Q: The target is a putative pterin-4-alpha-carbinolamine dehydratase from Phycisphaerales: MSTTPIKLADAQVSARLEEHPEWSRENHALTRTFVFVDFDQAFVFMSKVAEIAKQMNHHPDWQNRYNKLTINLTTHDVDGISELDFEMMQKIDALLDC

The starting binder is a nanobody: QVKLEESGGGLVQAGGSLRLSCAASGRTSGFLAVGWFRQTPGKERELVAAIYFVGDTPHYADSVKGRFTISRDNAKSTVYLQMNSLKPEDTAVYYCAARYNSPDYDYWGPGTQVTVSS

The predicted pose of the binder on its target:
Amino acid sequence: MSTTPIKLADAQVSARLEEHPEWSRENHALTRTFVFVDFDQAFVFMSKVAEIAKQMNHHPDWQNRYNKLTINLTTHDVDGISELDFEMMQKIDALLDC
Amino acid sequence: QVKLEESGGGLVQAGGSLRLSCAASGRTSGFLAVGWFRQTPGKERELVAAIYFVGDTPHYADSVKGRFTISRDNAKSTVYLQMNSLKPEDTAVYYCAARYNSPDYDYWGPGTQVTVSS
């Protein structure tokens, strides 16, 4: 059960994002591009992200071409970035734990 | 920020084996791949082996296929390179590197010397 998301201020986003250099801020979204070994691995990863999206009821704006996947995280209800986007970002990165 | 630290290098006779370890500390999630590179004096670093974390998919240079095995242990945040049937031409400084973005390896360990004597 989640509450209504709150738009984060630009300074909050910038400070949080400094700890995640693989992600950047583009057009009111958190953005990362992944390059996989092939399409099969890109699709496996997308399937794992889809499960996160279902559990959170929060969905990325993304595009895939062969082995390349660009994920954009934003919260349309607030026309910006919210804590939901950072939560999803962290869950996505956790799929790549060393 | 991630910190990578290699260990397991040393002197070994031709035909022998070594296992290199790359321990990751600090920020240990979000990697697309970890790779082992090697460099001999006067040459550029060359990729020896890499493991892509989606599916734990290994890749090897032709010169080491069948002799080297890359693997990882998530509980220890460590990537291994098992090097068997070592040859004098395997002598090099071996580097562990991590790749977050796209084609480039962004973070590097300090390297460990491997010397294979005849």

Where is the site?

A: It spans the target's E19–E22, the strand R32–V35, the loop residues F36 and V37, helical Q41–K48, and the C-terminal stretch D93–C98. Numbering is sequential along each chain. All structures and binding outcomes here are predictions from modeled complexes, not measurements.

Q: The starting nanobody has no reliable pose, so its contacts are unknown. What is the expected outcome of T28I/V54A, in CDR1 and CDR2?

A: Probably diminished binding. The pose stays uncertain, leaving no contacts to explain why.

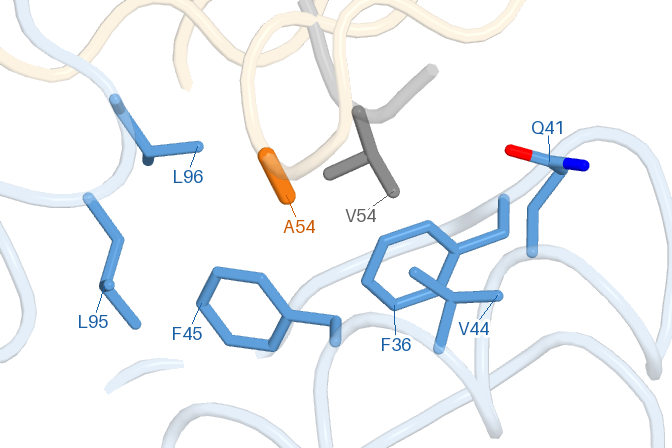
V54A near target F36, Q41, V44 and F45, with the old side chain gray, the new one orange and target residues blue. Each close-up shows one of several predicted models, with close polar atoms joined by dashes; the description keeps to bonds found in a majority of the models.

Q: Up, down, or flat: binding after G30I/R99K, in CDR1 and CDR3?

A: Down, by prediction. The placement is again unsettled, and neither swap can be singled out.

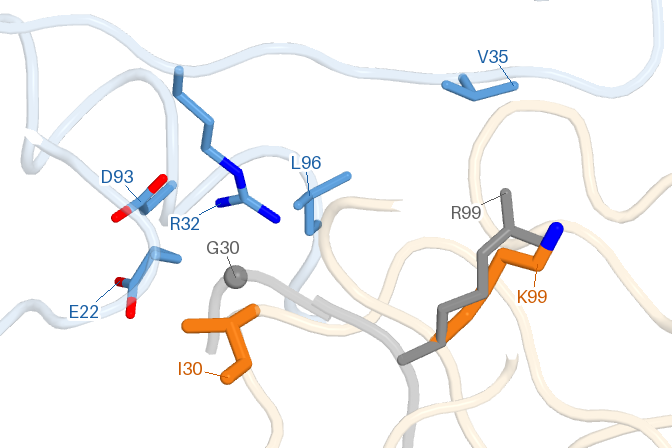
G30I/R99K with target E22, R32, V35, D93 and L96.

Q: Is binding better after T28M/G55R, in CDR1 and CDR2, or not?

A: Not. It's predicted to be worse, with no dependable pose to interpret.

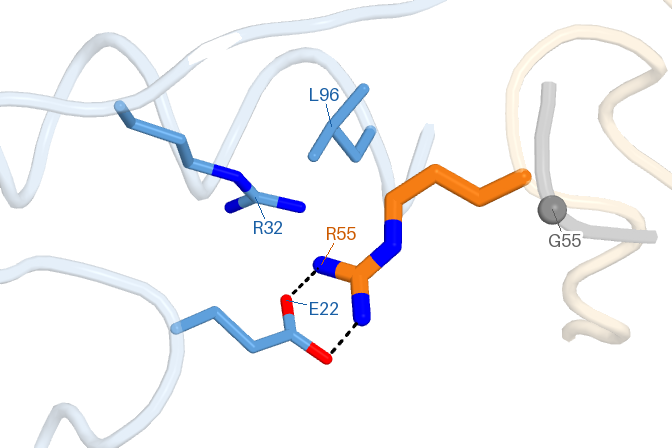
G55R with target E22, R32 and L96, the old binder laid onto the new pose.

Q: What is expected of N101E, in CDR3?

A: Probably weaker binding. The swap adds a negative charge, but its partners are unknown.

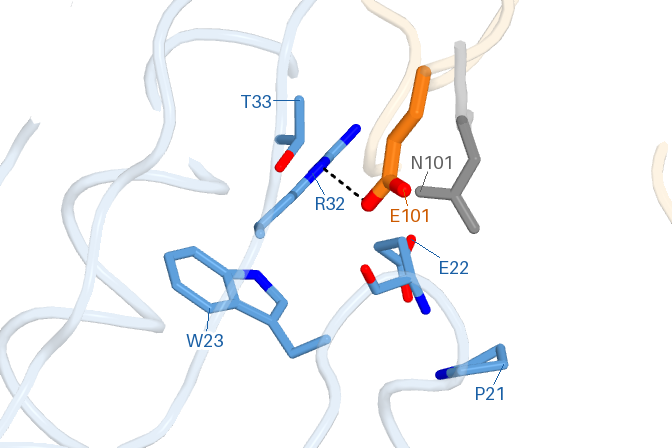
N101E with target P21, E22, W23, R32 and T33.

Q: Up, down, or flat after T57I, in CDR2?

A: Flat, in the prediction, and the pose remains unresolved.

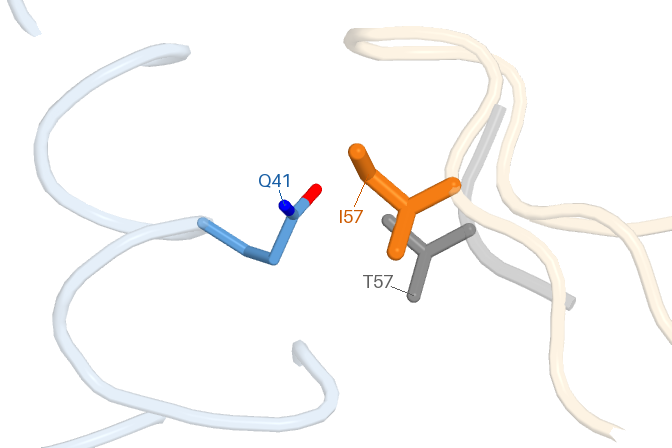
T57I with target Q41.

Q: Is binding better after R27N, in CDR1?

A: No, it's computed to be worse, still without a reliable pose. The starting sequence remains the running best.

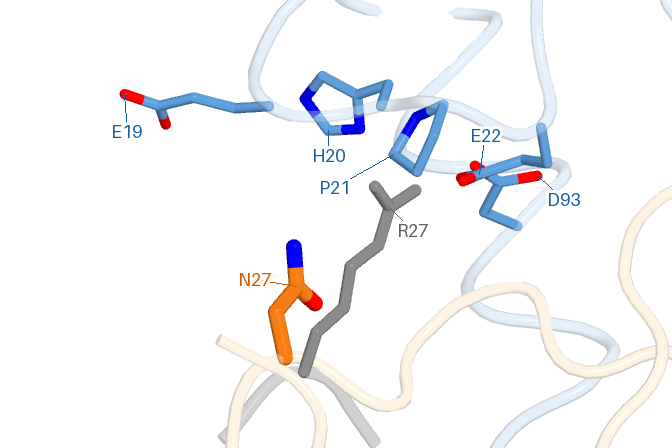
R27N with target E19, H20, P21, E22 and D93.

Q: What is the expected outcome of S29T, also in CDR1?

A: Probably improved binding, making this variant the running best. A confident pose appears, with binder T29 against target A94 and D97. Threonine's extra methyl may help seat the loop there.

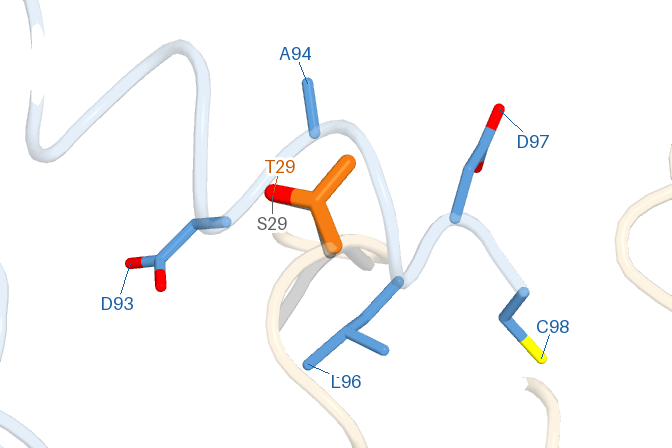
S29T with target D93, A94, L96, D97 and C98.

Q: In CDR2, G55 and T57 each just graze target Q41. Up, down, or flat after G55N/T57I?

A: Predicted up, and both carry forward. N55 hydrogen-bonds to target Q41, while I57 still only grazes it. Binder Y52 gains contact with Q41, F53 meets target L96, and F31 pairs backbones with L96. The new amide plausibly helps, though it isn't tested alone.

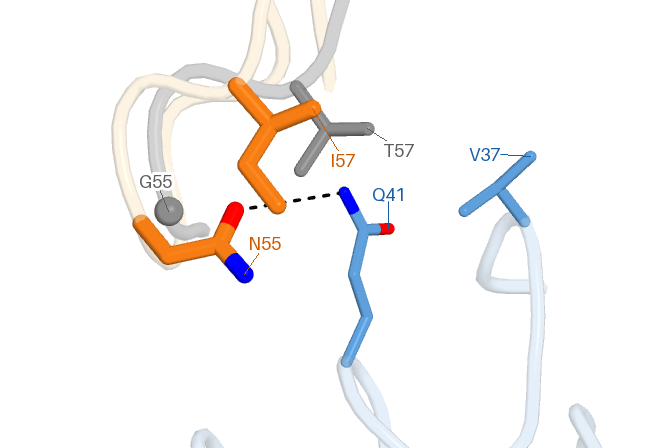
G55N/T57I with target V37 and Q41.

Q: Besides that backbone bond, CDR1's F31 rests on target C98. CDR3's Y107 has no lasting contact. Is binding better after F31W/Y107K?

A: Better, yes, by prediction, and both are kept. W31 makes the same contacts, K107 stays clear, and binder T29 adds target D93. That does little to explain the gain.

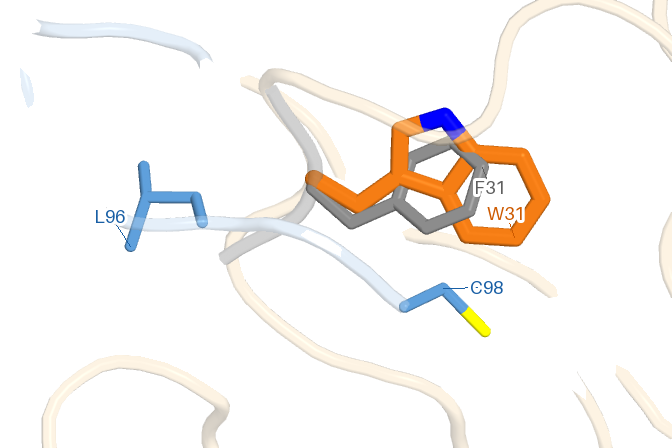
F31W with target L96 and C98.

Q: With W31 on target L96 and C98, and N55 bonded to target Q41, what is expected of W31F/N55D?

A: Probably stronger binding, giving a new running best. F31 keeps C98 but loses the backbone bond, while D55 both bonds to and presses against Q41. Binder Q1 and L32 gain target P21 and L96 respectively; T29 loses D93 and V54 loses F36. Aspartate may suit Q41's amide, but the swaps can't be separated.

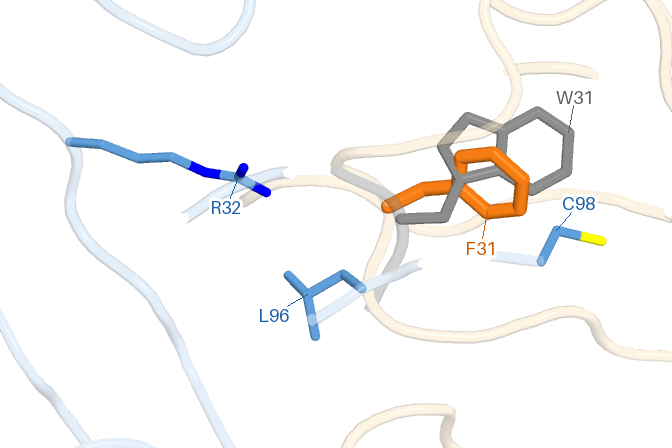
W31F with target R32, L96 and C98.

Q: CDR2's F53 lies against target L96, D97 and C98. Up, down, or flat after F53L?

A: Up, as modeled, and it stays. L53 keeps L96 and C98 but leaves D97. Binder V54 also loses target V44, and N74 loses a hydrogen bond to D97. A smaller hydrophobic side chain may fit better here, despite making fewer contacts.

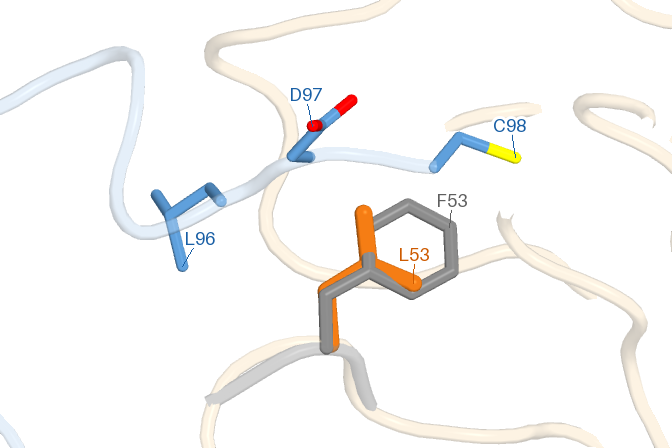
F53L with target L96, D97 and C98.

Q: Binder R27 forms a salt bridge with target E22, and Y52 sits against target V37 and Q41. Is binding better after R27F/Y52F?

A: No, it's predicted to be far worse. F27 touches target P21 instead, and F52 shifts to F36, Q41 and V44. Binder T28 loses its backbone bond to C98, and T29 leaves A94. Losing the salt bridge may loosen CDR1, though the missing tyrosine hydroxyl could matter too.

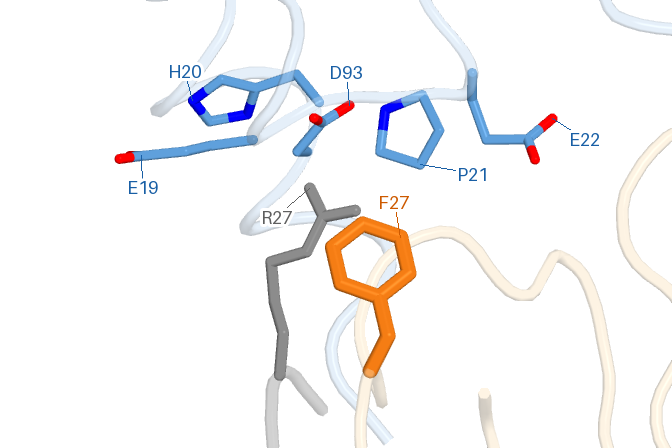
R27F with target E19, H20, P21, E22 and D93.

Q: Y52 again touches target V37 and Q41, while V54 contacts target Q41 and F45 and bonds through its backbone to K48. What is the expected outcome of Y52D/V54R?

A: Probably greatly diminished binding, and the pose becomes unreliable. Placing charges against a largely nonpolar patch is a likely cause.

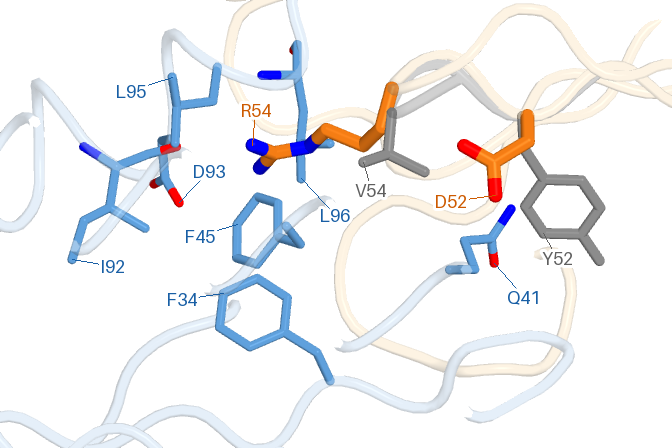
Y52D/V54R with target F34, Q41, F45, L95 and L96, the variant laid onto the earlier design's pose.

Q: D55 bonds to and packs against target Q41. In CDR3, R99 bonds to target V35's backbone, and S102 has no stable partner. Up, down, or flat after D55N/R99G/S102N?

A: Up, in the prediction, so this becomes the running best. N55 only brushes Q41 and G99 makes no steady contact, but N102 pairs backbones with V35 and rests on target F36 and V37. Binder T28 gains a bond to D97, T29 regains D93, and F31 recovers its L96 bond, while Q1 and N74 lose contacts. Removing arginine may let CDR3 lie along the strand, though no swap is isolated.

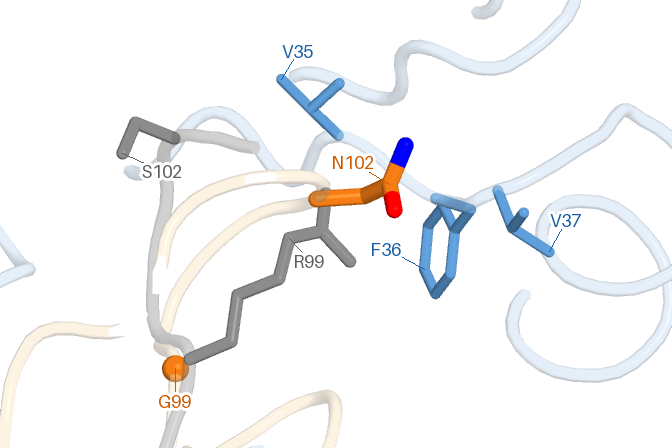
R99G/S102N with target V35, F36 and V37, the old binder laid onto the new pose.

Q: CDR1's G30 bonds through its backbone to target R32, D93 and L96. Y52 touches V37 and Q41, and I57 skims Q41. Is binding better after G30R/Y52I/I57L?

A: No, it's computed to be far worse. R30 gains a salt bridge to target D93 and reaches H20 and E22, but loses the backbone pairing with D93 and L96. I52 and L57 touch only Q41. Binder R27 loses its bond to E19, and T28 its bonds to D97 and C98. A side chain at 30 may pry CDR1 away, although Y52I could also contribute.

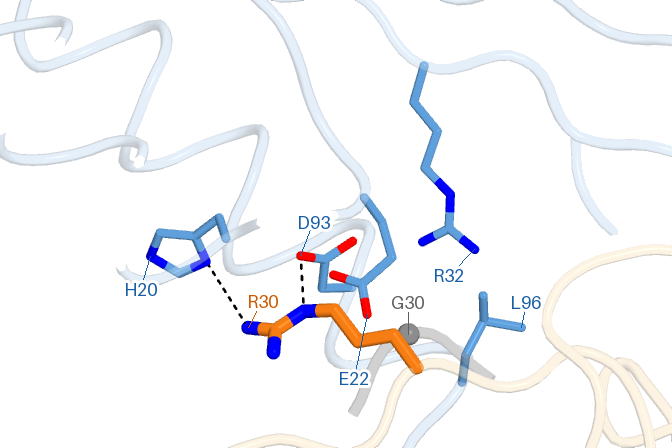
G30R with target H20, E22, R32, D93 and L96.

Q: G30 has those same backbone bonds, N55 brushes target Q41, and N102 lies along target V35–V37. What is expected of G30S/N55R/N102V?

A: Probably much weaker binding. V102 preserves the old contacts, and R55 adds a salt bridge to target D40 and packing on Q41 and V44. S30 bonds to R32 and D93, yet the backbone pairing with D93 and L96 goes again, as do binder T28's bonds. Even serine may be too large there, though the other swaps aren't cleared.

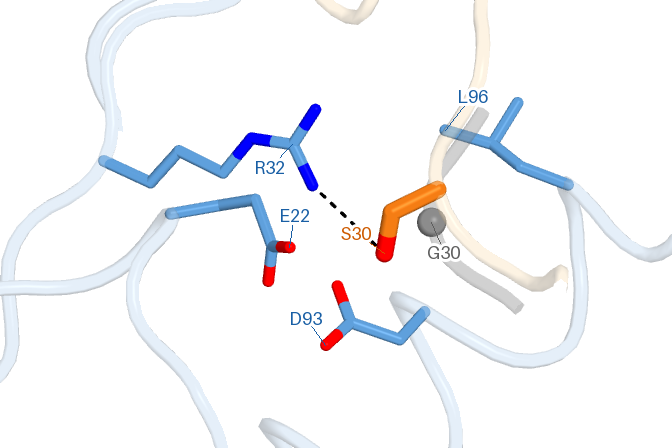
G30S with target E22, R32, D93 and L96.

Q: CDR3's N101 bonds to the backbone of target T33 and V35, and packs against F34 and V35. Up, down, or flat after N101Y?

A: Predicted down. Y101 turns to target E22, and binder N102 loses its hold on V35–V37. Asparagine's amide can both donate and accept hydrogen bonds along the strand, a role that tyrosine, like glutamate earlier, probably can't fill.

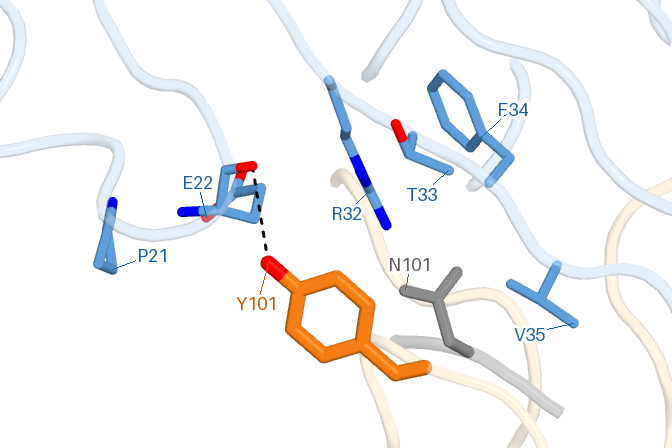
N101Y with target P21, E22, R32, T33, F34 and V35.

Q: Which design is best overall?

A: The variant from D55N/R99G/S102N, which differs from the start by S29T/F53L/G55N/T57I/R99G/S102N/Y107K. It has a confident pose and is predicted to bind far better than the start: QVKLEESGGGLVQAGGSLRLSCAASGRTTGFLAVGWFRQTPGKERELVAAIYLVNDIPHYADSVKGRFTISRDNAKSTVYLQMNSLKPEDTAVYYCAAGYNNPDYDKWGPGTQVTVSS

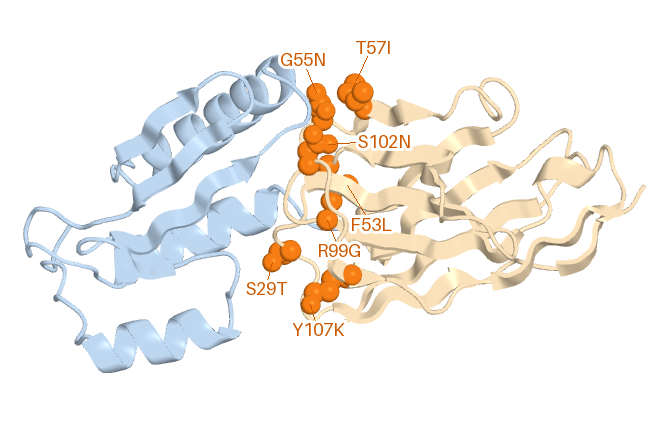
The final complex, with the target pale blue, the binder pale orange, and side chains that differ from the start as orange spheres.

Q: What does this target want from a binder?

A: The predictions favor close backbone pairing supported by hydrophobic packing. In CDR1, binder T28, G30 and F31 bond to the backbone of the target's C-terminal stretch. That arrangement appears to suit threonine at 29, glycine at 30 and an aromatic ring at 31, with R27 bonding to target E19 and H20.

Binder L32, L53 and V54 supply moderate nonpolar side chains for the patch around target F36, V44, F45 and L96, while Y52 covers V37 and Q41. Asparagine or aspartate suits binder position 55, and framework R72 bonds to target D97's backbone. In CDR3, Y100 meets target E22 and R32, N101 offers a small amide to the strand, and position 102 pairs backbones with V35.

The predictions disfavor replacing binder R27 or N101. Every variant that replaces G30 or Y52, or puts arginine at 54 or 55, also fares worse, though always alongside other swaps. Avoid trading backbone pairing for a new salt bridge, since both variants that do so are predicted to bind much more weakly.